The target is a DUF2653 domain-containing protein from Paenibacillus, or possibly one domain of it: MRLSEQEIINAICMHLAERKQLQPTQIEVEMMWDEDYGFSAEVHSEGRSYIIIASTIKEAIARYMLTQHNVEVISEQIHLQLNEEIVADIIYN

The starting binder is an antibody Fv: VH: EVKLVESGGDLVKPGGSLKLSCAASGFTISNYWMSWVRQTPDKRLEWVATIFPESGDTYYPDSVKGRFTISRDNAKNTLYLQIDSLKSEDTAIYFCARSDEDEGMDYWGQGTSVTVSS VL: DIVMTQSPATLSVTPGDRVSLSCRASQTILEQFHWYQQKSHESPRLLIKFVSELQSGIPSRFSGSGSGSDFTLSINSVEPEDVGVYYCQNTHYARYTFGGGTKLEIK

Here is the predicted structure of the unmutated complex.
Amino acid sequence: MRLSEQEIINAICMHLAERKQLQPTQIEVEMMWDEDYGFSAEVHSEGRSYIIIASTIKEAIARYMLTQHNVEVISEQIHLQLNEEIVADIIYN
Amino acid sequence: EVKLVESGGDLVKPGGSLKLSCAASGFTISNYWMSWVRQTPDKRLEWVATIFPESGDTYYPDSVKGRFTISRDNAKNTLYLQIDSLKSEDTAIYFCARSDEDEGMDYWGQGTSVTVSS
Amino acid sequence: DIVMTQSPATLSVTPGDRVSLSCRASQTILEQFHWYQQKSHESPRLLIKFVSELQSGIPSRFSGSGSGSDFTLSINSVEPEDVGVYYCQNTHYARYTFGGGTKLEIK
Repeated sequence: MRLSEQEIINAICMHLAERKQLQPTQIEVEMMWDEDYGFSAEVHSEGRSYIIIASTIKEAIARYMLTQHNVEVISEQIHLQLNEEIVADIIYN
Repeated sequence: EVKLVESGGDLVKPGGSLKLSCAASGFTISNYWMSWVRQTPDKRLEWVATIFPESGDTYYPDSVKGRFTISRDNAKNTLYLQIDSLKSEDTAIYFCARSDEDEGMDYWGQGTSVTVSS
Repeated sequence: DIVMTQSPATLSVTPGDRVSLSCRASQTILEQFHWYQQKSHESPRLLIKFVSELQSGIPSRFSGSGSGSDFTLSINSVEPEDVGVYYCQNTHYARYTFGGGTKLEIK
């Protein structure tokens, strides 16, 4: 299964909104890749901005898979890739 | 009431090993970013390890990578730091600390003292 | 690694003085910047998170400001209980680095 960049952004928004007691629409996310830092995302929320790293992105995806698709996945099954956009490949089993 | 209590600090020789513990109460450690931060004799603070919530992924600065291992026992609500191949530079007070991913470290223990001396 | 440089190293003041402590990051860290207070024989205490957000129980005489790479902690009327060392912290990319500290003492 492959999540699009927009689906990854949605997963991040839902994850952070739950943890911070906000609405997902209050959170803006820009996916990034960097040669030194790898995959990350810039988050804008509550008038401030910060970076989340690949581990946090994968935790958001795992929660999204559980809550939206009723599928349990672990970090090792989630592979971020840089194609025409950033995607996540989920390897079942 | 949130409380963190470190233990296991000792006087050890270079090349030795040590395992530190941090007993947590008032919250569930697997729901938070848990970290170890050390304070060297010159009063500088240095982060040395983090374990992520749910996944348990671990993260270290390059200065200690390969020698330090953070772990947790969720049933005991206890955080650990294994320190191998001890160096004199590891002499410090070691604190465990709680944070929420993108925020500062809001609770700290009182620290446990490690002295590495030949 | 991102280097956090604090100045001055020591600040000697009279109660009631207005003081400012400076911290500079070696690159932009957005708002992923926090302040701690450490009193003698105590562990550090989070004062301010995200540049300017005071933690619960922290007196309103403390305030934080700055952006990008230049940050300031202000105390608008220093009290004797404010004696201690103040550390800034970067959490950018989950690679936490602390400044060297500013010691605040009373004359």

The site centres on the target's stretch from Arg48 to Ile53, with Tyr37, Glu42, Arg19, Lys20 and Ser55 around it. The VL loops lie along this stretch, acidic residues in CDR-H3 face Arg19 and Lys20, and CDR-H2 reaches Ser55. Numbering runs sequentially along each chain. Binder residues are marked VH or VL, and unmarked residues belong to the target.

Every structure here, and every verdict on whether binding rises, falls or holds, is computed rather than measured. Each trial is compared with the baseline, the best design so far.

Trial 1. How would you characterise the predicted binding of VH D57N/VL F50W?

Result: Impaired. VH Asp57 hydrogen-bonds to Ser55, whereas the neutral asparagine bonds to Ser75 instead. In CDR-L2, tryptophan covers Arg48 and Tyr50 just as phenylalanine does, but nearby VL Glu31 loses its hydrogen bonds to the Ser49 backbone. Either swap could be responsible.

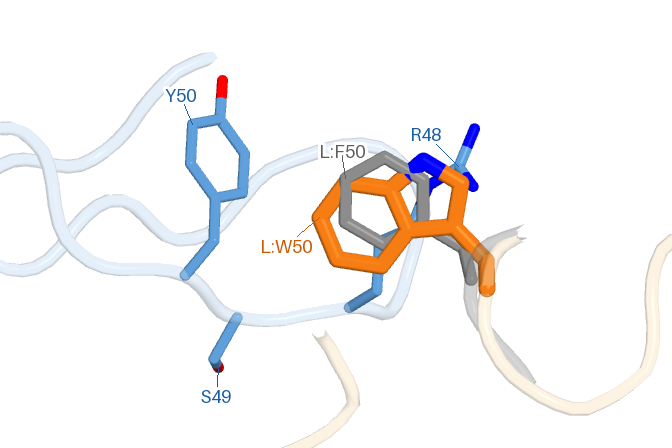
VL F50W beside Arg48, Ser49 and Tyr50, with the old side chain gray, the new one orange and target residues blue. The close-ups each come from a single predicted structure, whose polar contacts are dashed; a bond that most other predictions lack is treated as absent in the text.

Trial 2. If the binder carried VH F52T, would its predicted binding get stronger?

Result: No, it would stay about the same. The CDR-H2 ring rests against Ser55, which the smaller threonine only grazes. VH Glu101 meanwhile trades its Arg19 salt bridge for a hydrogen bond to the Ile53 backbone. The ring seems dispensable here, but the baseline does not change.

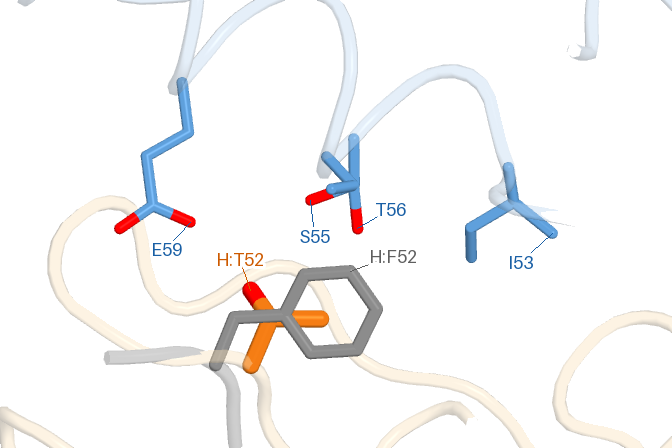
VH F52T with Ile53, Ser55, Thr56 and Glu59.

Trial 3. In which direction does VH E103V/VL Y93I push predicted binding?

Result: Downward. Valine cannot keep the salt bridge from VH Glu103 to Lys20 and finds no lasting partner. In CDR-L3, VL Tyr93 spans Tyr37, Ile51 and Ile53, while isoleucine no longer reaches Ile53. Both losses are plausible causes.

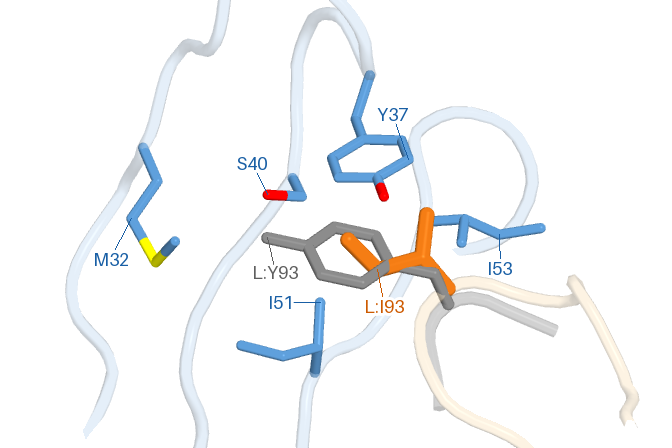
VL Y93I with Met32, Tyr37, Ser40, Ile51 and Ile53.

Trial 4. Given VH S55N/VL Y93D, would the binder be expected to hold the target more firmly?

Result: No, far less firmly. The complex cannot be modelled reliably, so there are no new contacts to read. VH Ser55 has no steady partner in the baseline, while VL Tyr93 lies on a largely nonpolar patch. Putting a charged aspartate there is the likelier problem.

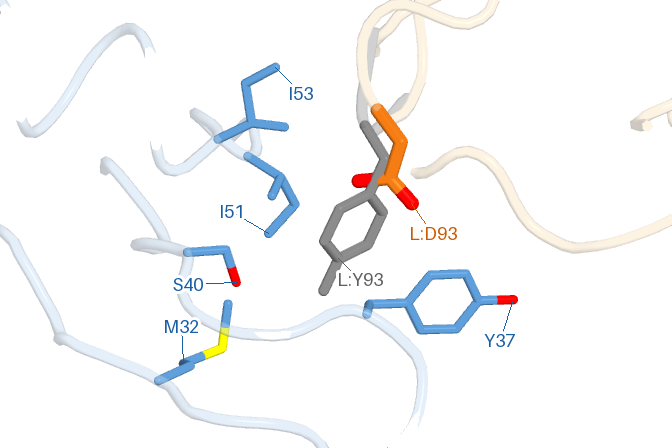
VL Y93D with Met32, Tyr37, Ser40, Ile51 and Ile53.

Trial 5. Does VH S55K/VL Y93D strengthen the predicted hold?

Result: No, it gets much weaker, again with no dependable binding geometry. Lysine and asparagine at VH position 55 give the same outcome, so suspicion falls on the shared VL Asp93, which would be costly to strip of water against isoleucines. It is never tried alone, however.

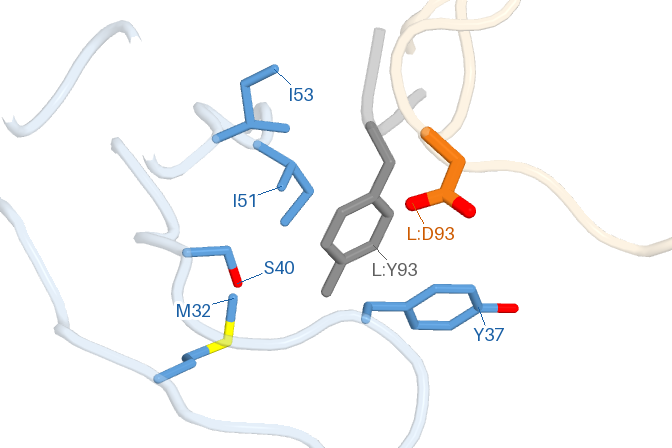
VL Y93D, from the pairing with VH S55K, near Tyr37, Ile51 and Ile53.

Trial 6. What is the predicted binding outcome of VL F50H/A94V?

Result: Essentially unchanged, and the baseline stays. Histidine gives up the phenylalanine's contact with Tyr50 but lies against Arg48 and hydrogen-bonds to it. Valine touches Ile53 as alanine does. VL Glu31 loses its bonds to Ser49, while VH Asp102 gains a salt bridge to Arg48, so gains and losses may cancel.

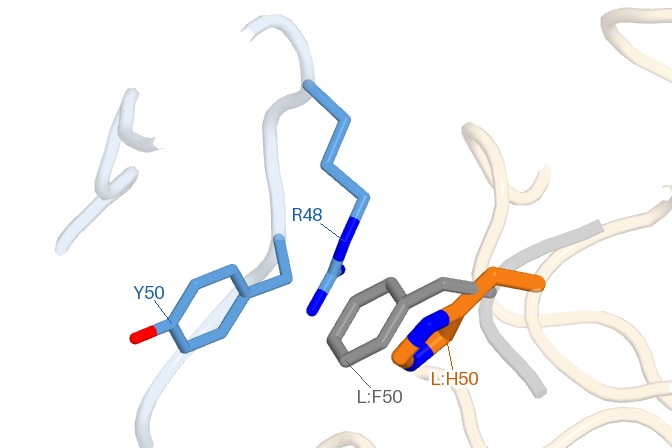
VL F50H with Arg48 and Tyr50.

Trial 7. If the binder carried VL L30Y, would it be predicted to bind more strongly?

Result: No, it would weaken instead. This CDR-L1 leucine nestles against Glu42, Ser49, Tyr50 and Ile51. Tyrosine adds a hydrogen bond to Glu42 but leaves Tyr50, and its neighbour VL Glu31 loses its bonds to Ser49. The larger ring probably disturbs the loop's fit along the strand.

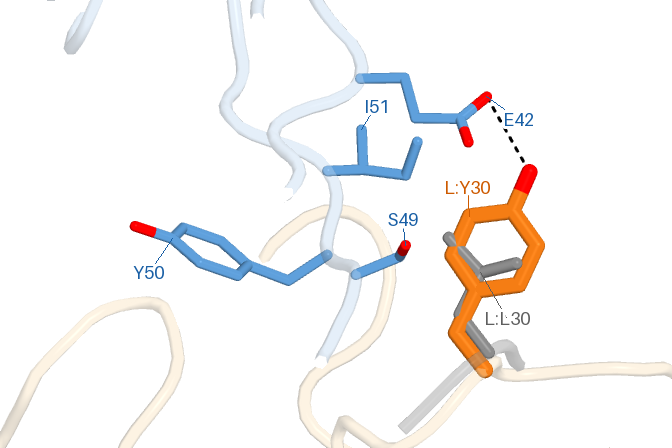
VL L30Y with Glu42, Ser49, Tyr50 and Ile51.

Trial 8. Which way does VH E101D move predicted binding?

Result: Upward, and this becomes the baseline. The CDR-H3 glutamate lies against Arg19 in a salt bridge, while the shorter aspartate scarcely reaches it. Across the interface, VL Tyr93 exchanges Ile53 for Ser40, and VL Arg95 settles against Tyr37. The local contacts do not explain the gain, but the shorter side chain may let the whole Fv seat differently.

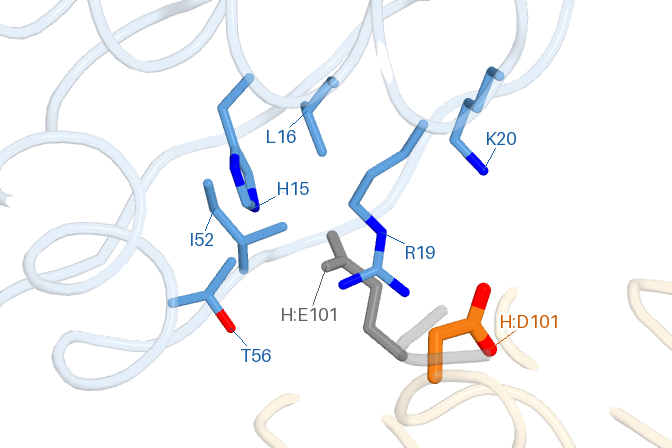
VH E101D with His15, Leu16, Arg19, Lys20, Ile52 and Thr56.

Trial 9. With VL A94D/R95K added, would the modelled grip be firmer?

Result: No, less firm. VL Arg95 lies against Tyr37 and hydrogen-bonds to the Asp36 backbone. Lysine keeps the charge but neither contact, perhaps because it lacks arginine's flat guanidinium group. Aspartate still touches Ile53, but brings a charge to a nonpolar partner. Both swaps may contribute.

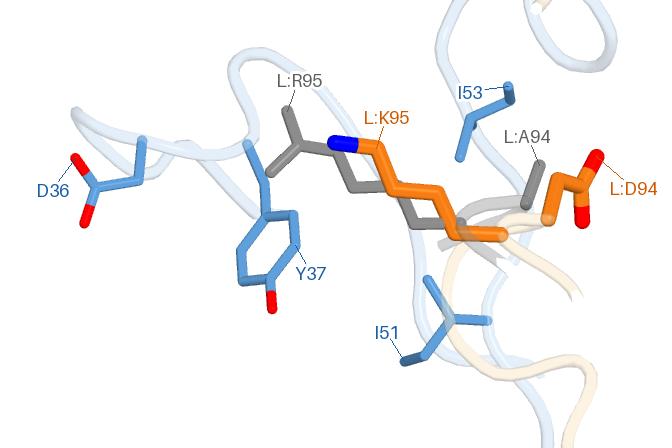
VL A94D/R95K with Asp36, Tyr37, Ile51 and Ile53.

Trial 10. Does VH D102P strengthen predicted binding?

Result: No, it weakens it. In the current baseline, VH Asp102 only brushes Ile51, and proline adds contact with Tyr50. However, VH Trp33 leaves Ile53, and VH Phe52 shifts onto it from Thr56 and Glu59. Losing the charge or stiffening CDR-H3 may unsettle the VH side.

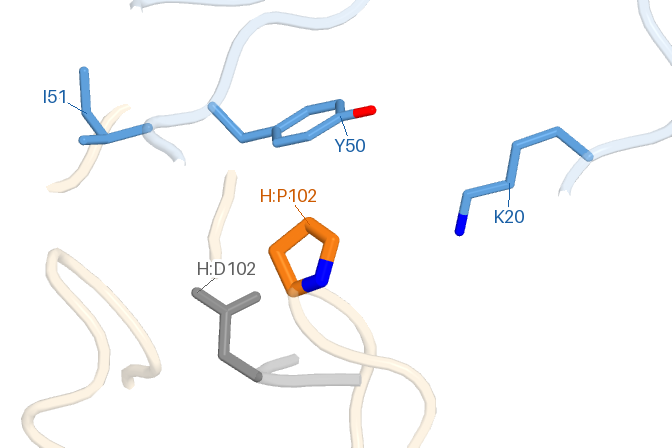
VH D102P with Lys20, Tyr50 and Ile51.

Trial 11. How would you describe the predicted binding of VH D100E?

Result: About the same, so the swap is not kept. The aspartate is at the edge of Arg19's reach, and glutamate makes no lasting target contact. Keeping the charge at such a peripheral position seems to matter little either way.

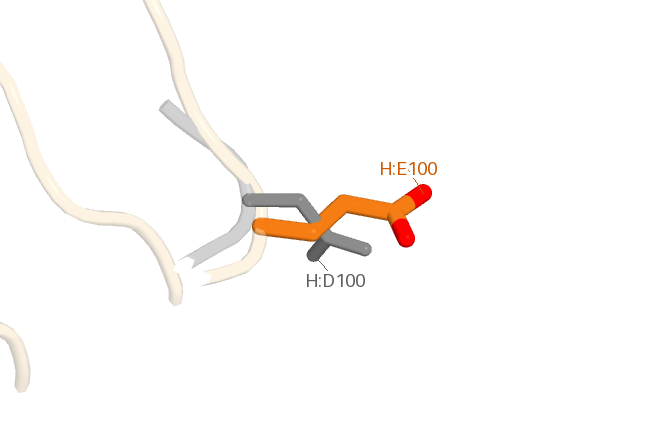
VH D100E, with no target residue close enough to be drawn.

Trial 12. If the binder carried VH Y59N/D102T, would its computed binding get stronger?

Result: No, it would get weaker. VH Tyr59 in CDR-H2 rests on Ile53 and hydrogen-bonds to Ser55. The short asparagine loses that bond and hardly meets Ile53. Threonine only skims Tyr50 and Ile51. New CDR-H2 contacts with Glu59 evidently do not compensate, though the blame cannot be divided between the swaps.

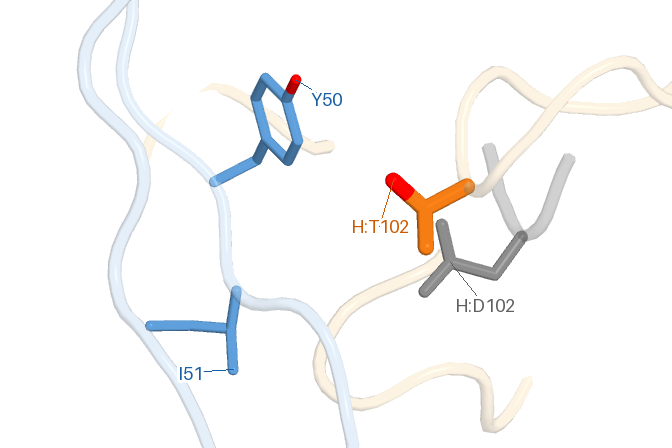
VH D102T with Tyr50 and Ile51.

Trial 13. In which direction does VH D57F push predicted binding?

Result: Sharply downward. Aspartate's hydrogen bond to Ser55 gives way to a ring lying against Ser55, Lys58, Glu59 and Ser75. VH Tyr59 also loses its bond to Ser55. The ring touches more of the target, but that surface is polar, and hydrogen bonds probably serve it better than nonpolar bulk.

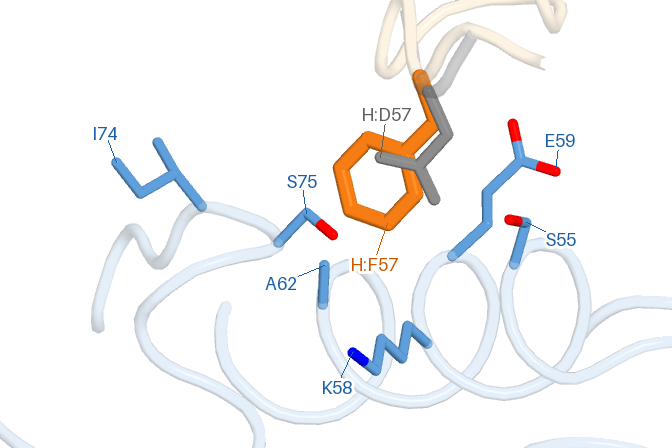
VH D57F, with the old binder laid onto the new pose, near Ser55, Lys58, Glu59 and Ser75.

Trial 14. Given VH D57Y/VL Q32Y, would the binder be expected to hold on more firmly?

Result: No, much less firmly, and no trustworthy arrangement emerges. In the baseline, VH Asp57 bonds to Ser55, while VL Gln32 lies against Tyr50 and Ile51 and bonds to the Ile51 backbone. Tyrosines may crowd both places. Since a ring at VH position 57 is already very costly alone, the VL swap's share is unknown.

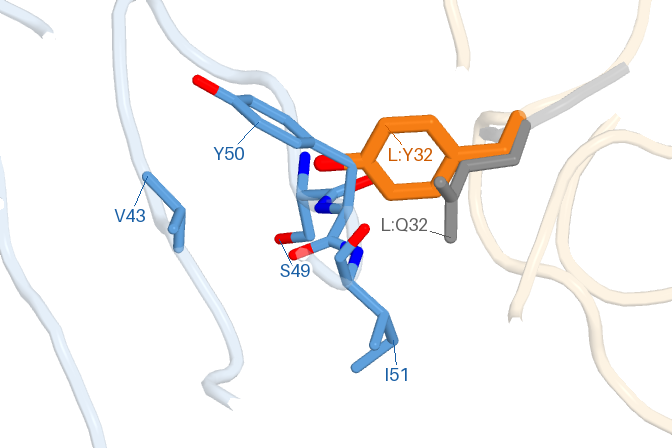
VL Q32Y, laid onto the earlier design's pose, with Val43, Ser49, Tyr50 and Ile51.

Trial 15. Does VH Y59E/D102S strengthen the predicted hold?

Result: No, it gets weaker. Glutamate keeps the tyrosine's contact with Ile53 and its bond to Ser55, and serine gains contact with Tyr50, so the swapped residues' contacts do not explain the drop. As in the other trials that replace VH Asp102, VH Trp33 comes off Ile53, hinting at an indirect role for that aspartate.

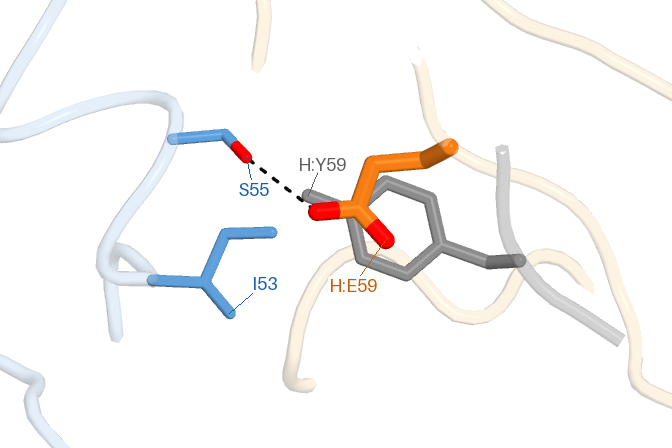
VH Y59E with Ile53 and Ser55.

Trial 16. What is the predicted binding outcome of VH D100E/VL E31D?

Result: Improved, and both swaps are kept. VH Glu100 again has no steady partner. VL Asp31 preserves the glutamate's hydrogen bonds to the Ser49 backbone and adds contact with Arg48, where its negative charge should be welcome. Because VH D100E alone changes little, VL E31D is the likelier source of the gain.

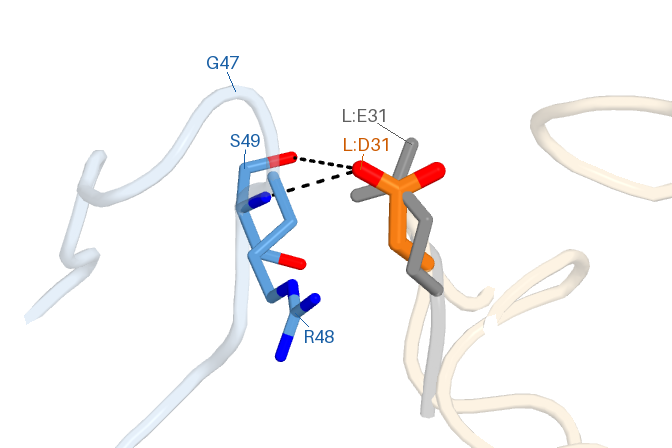
VL E31D with Gly47, Arg48 and Ser49.

The best design overall carries VH D100E/E101D and VL E31D. It is predicted to bind far better than the starting binder, with a confidently modelled interface: VH: EVKLVESGGDLVKPGGSLKLSCAASGFTISNYWMSWVRQTPDKRLEWVATIFPESGDTYYPDSVKGRFTISRDNAKNTLYLQIDSLKSEDTAIYFCARSEDDEGMDYWGQGTSVTVSS VL: DIVMTQSPATLSVTPGDRVSLSCRASQTILDQFHWYQQKSHESPRLLIKFVSELQSGIPSRFSGSGSGSDFTLSINSVEPEDVGVYYCQNTHYARYTFGGGTKLEIK

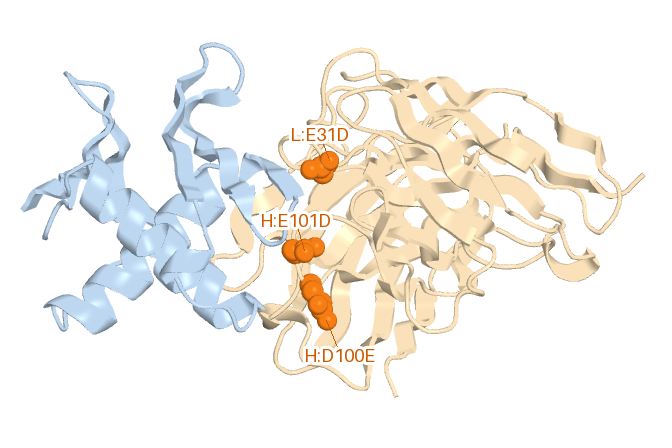
The final complex, with the target pale blue, the binder pale orange and side chains that differ from the start as orange spheres.

The predictions favor a close VL fit along the stretch from Arg48 to Ile53. They prefer leucine to tyrosine at VL position 30, and a short acid at VL position 31 that meets Arg48 while bonding to the Ser49 backbone. VL Gln32 bonds to the Ile51 backbone, and VL Phe50 and VL Glu53 flank Arg48 with a ring and a salt bridge. In CDR-L3, the favored pattern is aromatic VL Tyr93 over Tyr37 and Ile51, a small nonpolar residue at VL position 94 against Ile53, and VL Arg95 on Tyr37, though these are tested only in paired swaps.

On the VH side, the predictions favor hydrogen bonds to Ser55 from VH Asp57 and VH Tyr59, and aspartates at VH positions 101 and 102, even without steady salt bridges. VH positions 52 and 100 appear more forgiving. They disfavor rings at VH position 57, proline at VH position 102 and, probably, acids against the nonpolar patch around Ile51 and Ile53. Extra contacts count for little in these models when they displace the ones that seat the loops.